Designing a nanobody against a Bursaphelenchus peptidase S8 pro-domain

The target is a peptidase S8 pro-domain domain-containing protein from Bursaphelenchus.

Target sequence: MADQVTLKLKEADDNKAKEVAELYGFEVKGESFMESHYFLHYSNPSLTVEQKQTQLEQLNSDPFVHWAKSTSPKSV

Starting nanobody, numbered sequentially along the chain: QVQLVESGGGLVQAGDSLRLSCAASGRTSGSYVMGWFRQALGKEREFVAVINLIVGGAYYTDSVKGRFTISRDNAKNTVYLQMNSLKPEDTAVYYCARERRGTDGPRTTPEAYGYWGQGTQVTVSS

Backbone model:
């Protein structure tokens, strides 16, 4: 499982992006690269594949999230 | 119906530590965020910390970051707030809260929460 995720919020809000990311176990990396779009990393480098998948699924269920996707083309 | 009971408050000196506990009981469904708010005399209830019970992620207000740690023990249905390096400005009634089902508001606002404990007093003397 890749360590990077791309997040799109339903509305642009940098503070909301930080709140949502951290609450679901991610960290925002850098600034928004496009309106409402953010790069995230998993905060815990020791997560199992199943734990990473669970965190991504939970992030996608958040009412402020439009979508979130793994950004690595190679995963097991 | 969910019931939340806080404990662990008290009178301490600046620099001390306290751990608050919030025991949850009753029926819960569909809601995975719990948090701590506090209210000092004459002030509005303010956000302190929140935790996602499923994934364990947490978010803090800036004034407590690095000093307070929220955690959970799902086997005991309990959320904790470890408060280190306490300051007189941390004096407040501390409330445990659980997110409303179907909320779409910021989790840093009281309106996102549908279940509240009755509070525990923390008093920090200099």
């Amino acid at each position: 499982m890749a360590d990077q995720v791309t997040l799109k919020l339903k509305e642009a809000d940098d503070n909301k992006a930080k709140e949502v990311a951290e609450l679901y176990g991610f960290e925002v990396k850098g600034e928004s690269f496009m309106e409402s779009h953010y790069f995230l990393h998993y905060s815990n480098p020791s997560l199992t594949v199943e734990q990473k998948q669970t965190q991504l699924e939970q992030l996608n269920s958040d009412p402020f999230v439009h979508w979130a996707k793994s950004t690595s083309p190679k995963s097991v | 119906q969910v019931q939340l009971v806080e404990s662990g408050g008290g009178l301490v000196q600046a620099g001390d530590s306290l751990r608050l506990s919030c025991a949850a009981s009753g029926r819960t469904s569909g809601s995975y965020v719990m948090g701590w708010f506090r209210q000092a005399l004459g002030k509005e209830r303010e956000f302190v910390a929140v935790i996602n019970l499923i994934v364990g992620g947490a978010y803090y207000t800036d004034s407590v970051k690095g000093r307070f740690t929220i955690s959970r023990d799902n086997a005991k249905n309990t959320v904790y707030l470890q408060m280190n390096s306490l300051k007189p400005e941390d004096t407040a009634v501390y409330y445990c809260a659980r997110e409303r089902r179907g909320t779409d508001g910021p989790r840093t606002t009281p309106e996102a929460y549908g279940y509240w404990g009755q509070g525990t007093q923390v008093t920090v003397s200099s």

All structures and binding effects here are predicted by computation, not measured in a laboratory.

The first design combines Tyr32Arg in the binder's CDR1 loop with Gly105Tyr in CDR3, and the predicted outcome is a gain of affinity. Neither original residue has a steady contact. Arg32 packs against target Tyr24 and hydrogen-bonds to it and Ser61, while binder Arg107 gives up its own bond to Tyr24. Tyr105 only grazes target Phe64. The long, polar arginine looks the likelier contributor, but neither change is tested alone. Both enter the parent sequence, the best design so far.

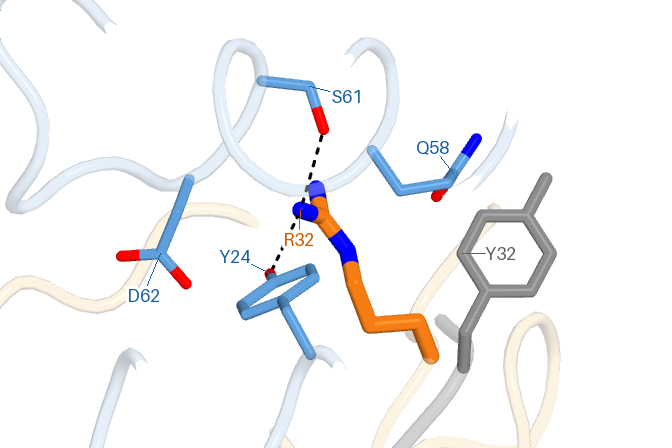
Tyr32Arg beside target Tyr24, Gln58, Ser61 and Asp62, with the old side chain gray, the new one orange and target residues blue. Throughout, dashed lines are the polar contacts of just the one model drawn; the text counts only contacts that most of the models share.

The Tyr59Phe variant, in CDR2, is expected to bind about as strongly as the parent sequence. Either ring lies against target Lys18, Glu19 and Glu22, so the tyrosine hydroxyl seems to add little. Tyr59 stays.

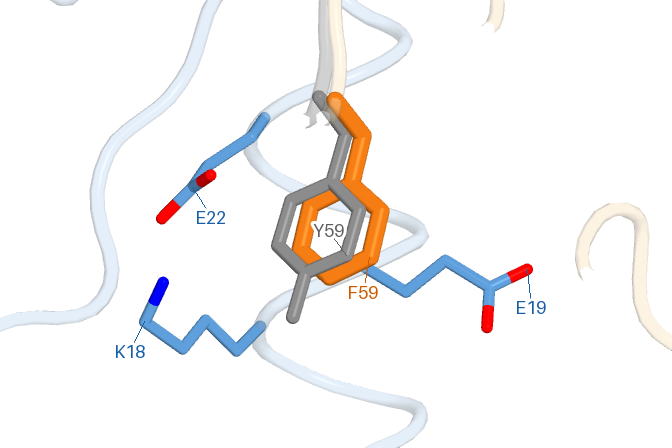
Tyr59Phe with target Lys18, Glu19 and Glu22.

Introducing Ile54Val into CDR2 leaves the predicted affinity about the same. Valine is a carbon shorter but still rests against target Gln58, and binder Pro106 now meets target Lys16. The extra carbon appears dispensable, but the change is not adopted.

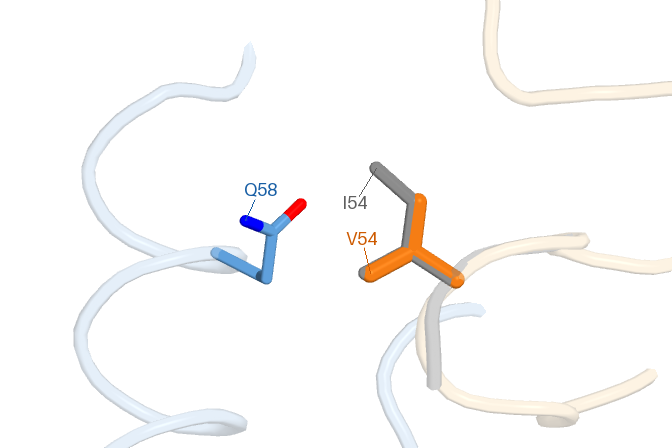
Ile54Val with target Gln58.

The Pro106Ser variant, in CDR3, shows improved binding in the model. Proline only brushes target Glu19 and Phe64, whereas serine hydrogen-bonds to Glu19. A small hydroxyl donor suits a carboxylate, which plausibly explains the gain. Ser106 joins the parent sequence.

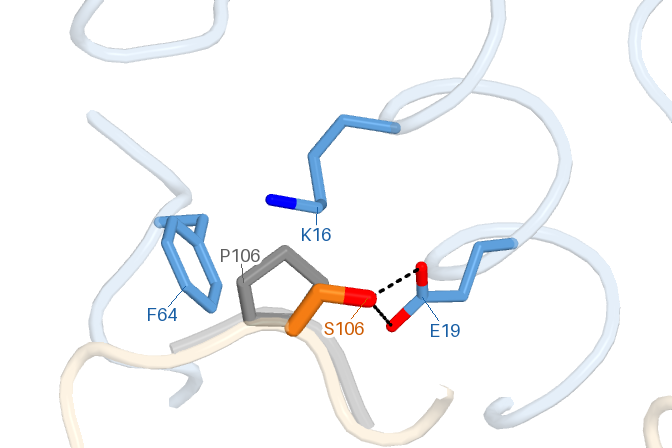
Pro106Ser with target Lys16, Glu19 and Phe64.

With Val50Met in CDR2 and Arg107Leu in CDR3, the binder's predicted hold is much weaker. Met50 keeps valine's contact with target Leu23 and also reaches Glu19. Arg107 offers a salt bridge to target Asp62, a backbone hydrogen bond to Glu19 and packing against Leu23; leucine merely skims Glu19 and Leu23. Binder Arg32 also stops packing against target Tyr24. The missing arginine is the likelier cause, though this pair cannot establish that. Both changes are dropped.

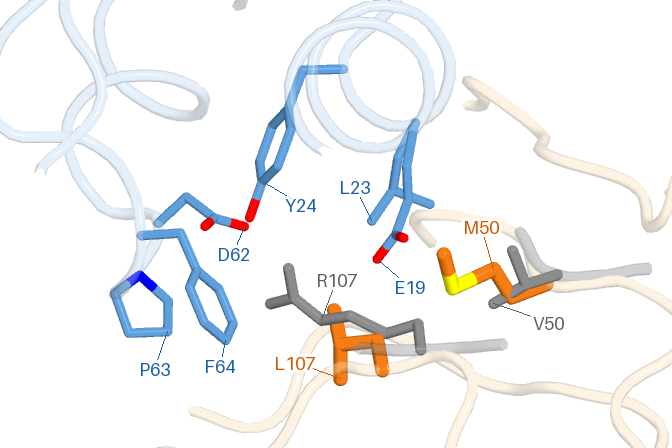
Arg107Leu and Val50Met with target Glu19, Leu23 and Asp62.

Ile54Val returns, now alongside Ser106, and its computed binding is probably indistinguishable from that of the parent sequence. Valine again preserves the contact with target Gln58. Binder Arg32 loses its packing against target Tyr24, at no evident cost. Ile54 remains.

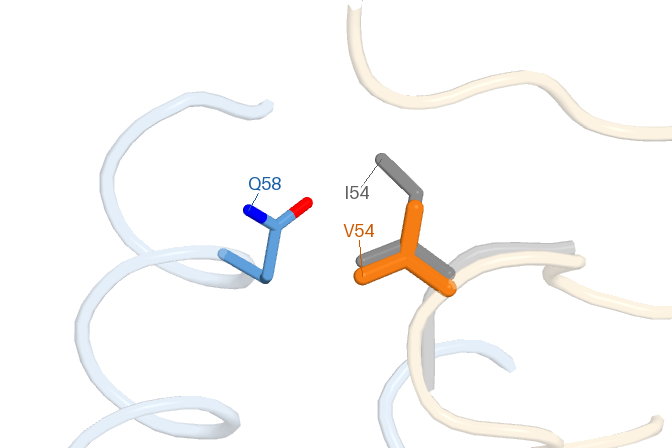
Ile54Val with target Gln58.

For Val50Ile together with Ile54Val, the prediction is essentially no change in affinity. These similar branched side chains keep their respective target partners, Leu23 and Gln58. Binder Tyr59 gains contact with Leu23 as Arg107 loses it, so packing seems to be redistributed without benefit. Neither change is kept.

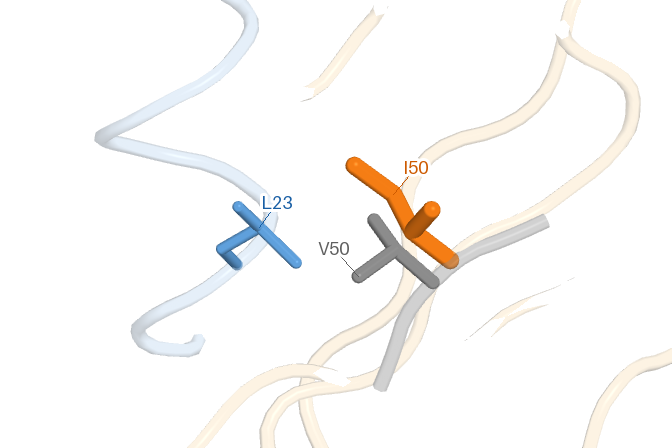
Val50Ile with target Leu23.

The design with Asp104Tyr and Arg107Glu, both in CDR3, is expected to bind far less strongly than the parent sequence. Asp104 scarcely meets target Phe64, while Tyr104 leans on Pro63. Glu107 still contacts target Leu23, but loses the bond to Glu19 and puts a negative charge beside Asp62. Binder Arg32 trades its Tyr24 packing and Ser61 bond for a salt bridge to Asp62, and binder Val33 and Ser106 pick up target Leu23 and Lys16, respectively. Charge repulsion plausibly contributes to the loss, and the pair is discarded.

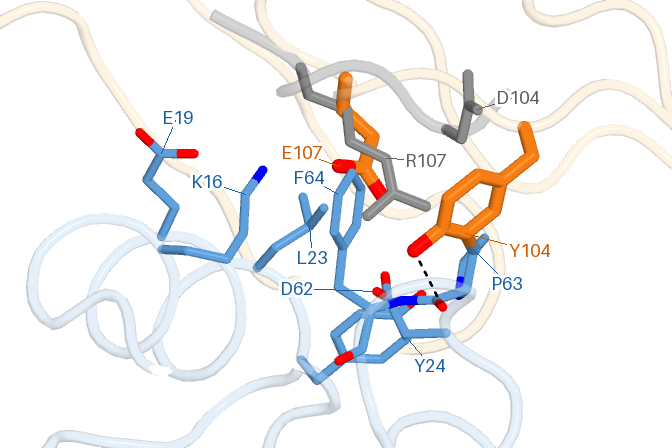
Arg107Glu and Asp104Tyr with target Glu19, Leu23, Asp62, Pro63 and Phe64.

Introducing Ser106Ile lowers the predicted affinity. Isoleucine packs against target Lys16 but has no hydroxyl to offer Glu19. Since proline also does worse than serine, the hydrogen bond appears more valuable here than nonpolar bulk. Ser106 is retained.

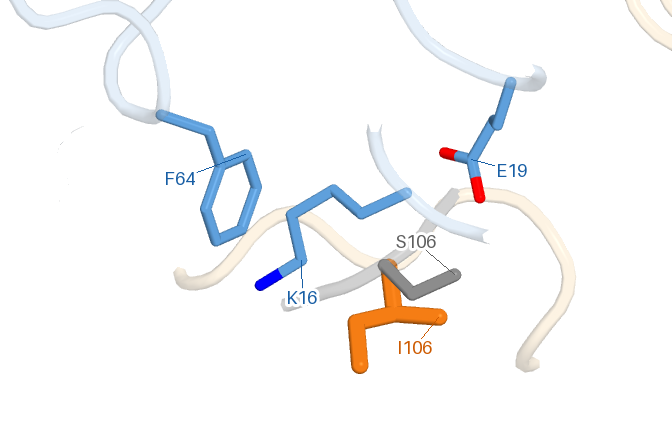
Ser106Ile with target Lys16, Glu19 and Phe64.

The variant combining Gly57Leu in CDR2 with Ser106Gly shows greatly reduced binding in the model. Gly57 sits lightly against target Glu22, Leu23 and Gly25; leucine instead presses on Tyr24. Gly106 loses the hydrogen bond to target Glu19. Elsewhere, binder Tyr59, Asp104 and Arg107 gain contacts, while Arg32 loses its packing with target Tyr24 and Val55 with target Gln55. Either change could be responsible, and neither is carried forward.

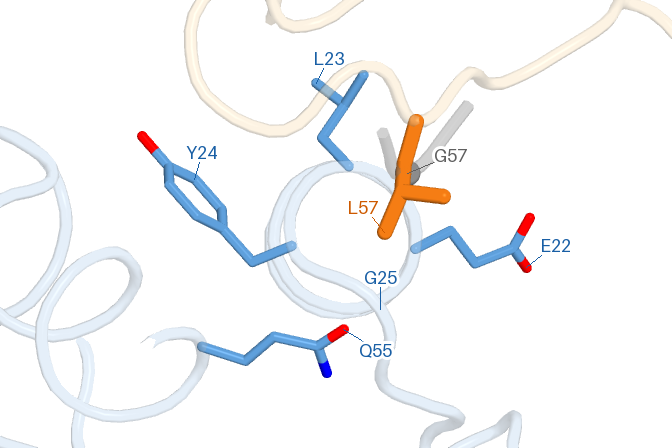
Gly57Leu with target Glu22, Leu23, Tyr24, Gly25 and Gln55.

With Arg32Tyr and Ile54Asp, the binder's modelled hold is weaker. Restoring tyrosine removes the arginine's contacts with target Tyr24 and Ser61, and the short, charged aspartate hardly reaches Gln58, where isoleucine packs. Both losses could matter, and their shares cannot be separated. The parent sequence stands.

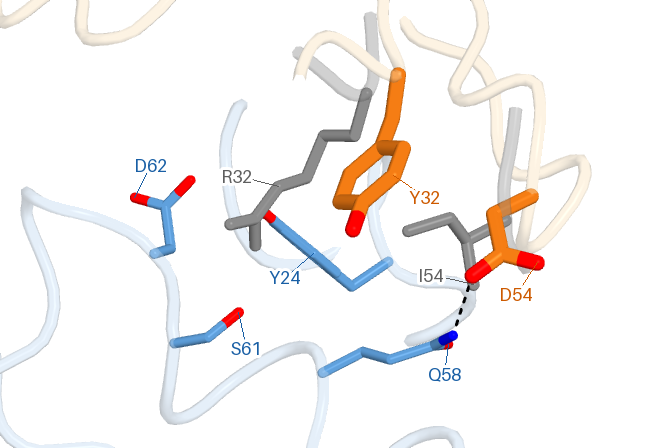
Arg32Tyr and Ile54Asp with target Tyr24, Gln58, Ser61 and Asp62.

Arg107Trp is probably far looser than the parent sequence, according to the prediction. Tryptophan preserves the backbone bond to target Glu19 and the Leu23 packing, and adds Pro63, while binder Arg32 gains a bond to the backbone of target Ser61. However, the salt bridge to Asp62 becomes a hydrogen bond from a neutral ring. This suggests that the positive charge matters, although the ring's bulk may also hurt. Arg107 stays.

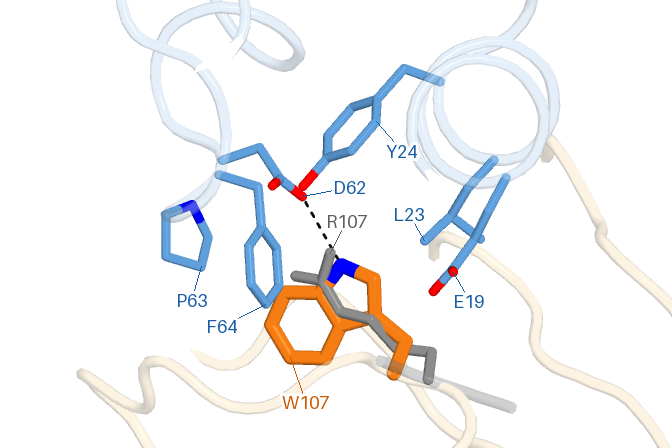
Arg107Trp with target Glu19, Leu23, Asp62 and Pro63.

For Asn52Ser in CDR2, the computed outcome is a loss of affinity. Both residues contact target Leu23, so the direct contact does not explain it. Binder Ser106 gains a bond to target Lys16, but Arg32 and Arg107 lose their packing against target Tyr24 and Leu23. Asparagine may support the surrounding fit, though each of those losses is tolerated in an earlier design. Asn52 is kept.

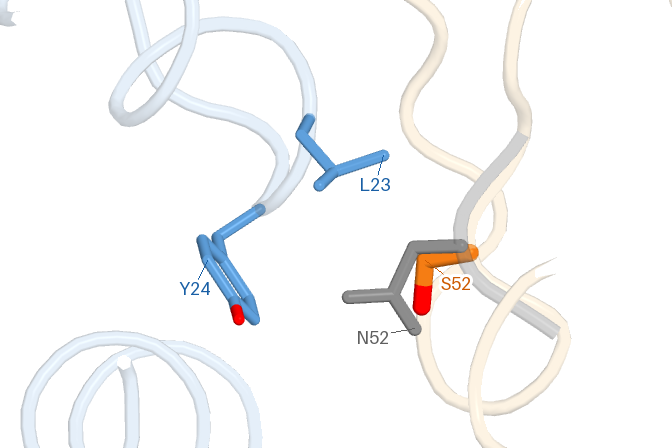
Asn52Ser with target Leu23 and Tyr24.

The design pairing Ser106Gly with Arg107Leu is expected to bind much less strongly than the parent sequence. Glycine only grazes target Phe64, and leucine only skims Leu23, Tyr24 and Asp62. The hydrogen bonds to Glu19 and the salt bridge disappear, as does binder Arg32's packing against Tyr24. CDR3 seems to have lost its polar anchors, and both changes are set aside.

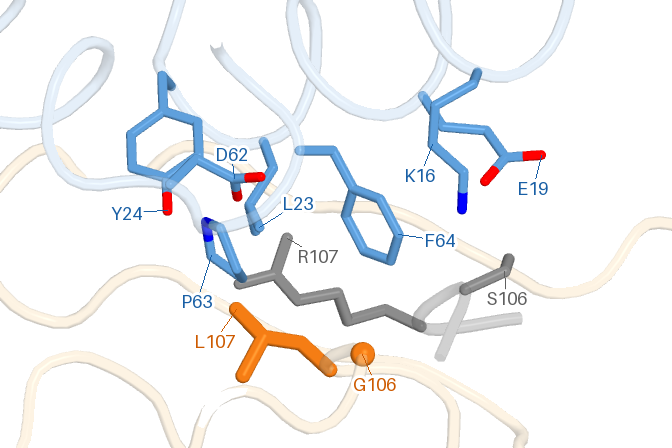
Arg107Leu and Ser106Gly with target Glu19, Leu23, Tyr24, Asp62 and Phe64.

Introducing Arg107Leu alone sharply lowers the predicted affinity. Leucine makes only glancing contact with target Glu19, Leu23 and Asp62. Binder Val33 meets Leu23, and Arg32 takes over the salt bridge to Asp62, sacrificing its Tyr24 packing and Ser61 bond. A bridge from another position apparently cannot compensate. This change is enough by itself to cause a large loss, and it is not adopted.

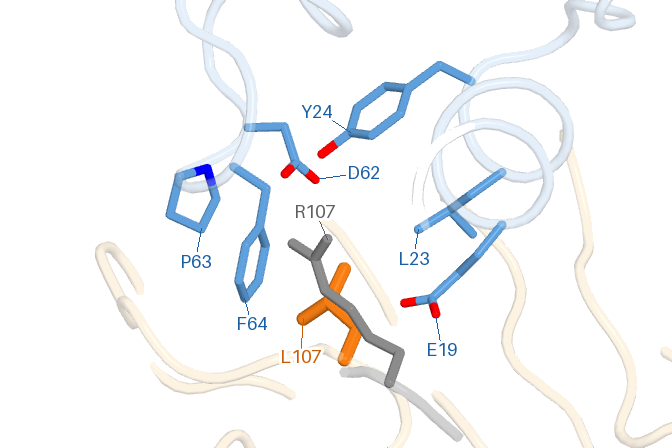
Arg107Leu with target Glu19, Leu23 and Asp62.

The Gly57Pro variant shows much poorer binding in the model. Proline replaces glycine's light contacts with packing against target Leu23, Tyr24 and Gly25, so lost contact is no explanation. The loop may need glycine's small size or backbone freedom, which would also fit the design containing Leu57. Gly57 remains.

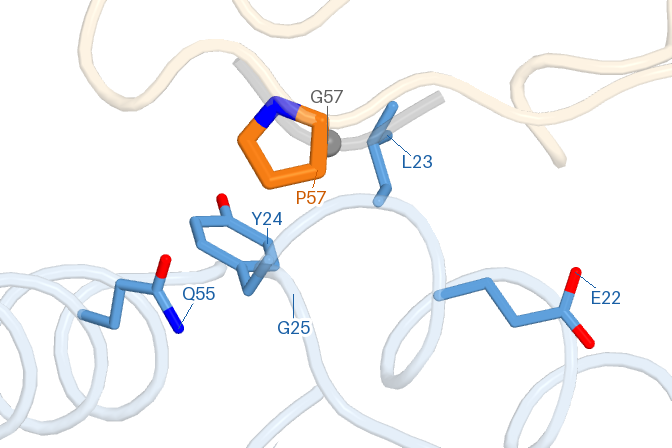
Gly57Pro with target Glu22, Leu23, Tyr24 and Gly25.

The best design overall carries Tyr32Arg, Gly105Tyr and Pro106Ser. It is predicted to bind far better than the starting nanobody, with moderate confidence in the modelled interface.

Final sequence: QVQLVESGGGLVQAGDSLRLSCAASGRTSGSRVMGWFRQALGKEREFVAVINLIVGGAYYTDSVKGRFTISRDNAKNTVYLQMNSLKPEDTAVYYCARERRGTDYSRTTPEAYGYWGQGTQVTVSS

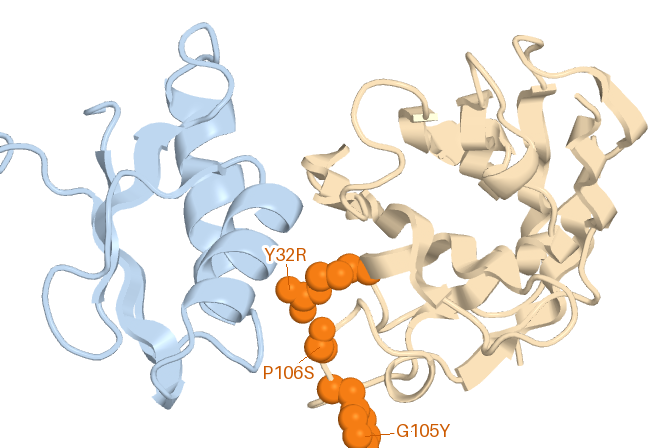
The final complex, with the target pale blue, the binder pale orange and side chains that differ from the start as orange spheres.

The predictions favor a binder that combines polar anchors with close packing around target Leu23 and Tyr24. The clearest preference is for arginine at binder position 107, pairing with target Asp62 and bonding through its backbone to Glu19. Position 106 favors serine, a small hydrogen-bond donor for Glu19. Arg32, reaching target Tyr24 and Ser61, appears useful, though its contribution is never isolated from other changes, nor is that of Tyr105.

In CDR2, the predictions support valine or isoleucine at binder positions 50 and 54, against target Leu23 and Gln58, with asparagine at 52 and glycine at 57. Tyrosine or phenylalanine serves at 59, over target Lys18, Glu19 and Glu22. Binder Val55 contacts target Tyr24, Gln55 and Gln58 but is never varied. The predictions argue against neutral or acidic replacements at 107, nonpolar residues at 106, serine at 52 and proline at 57, even where these create new contacts.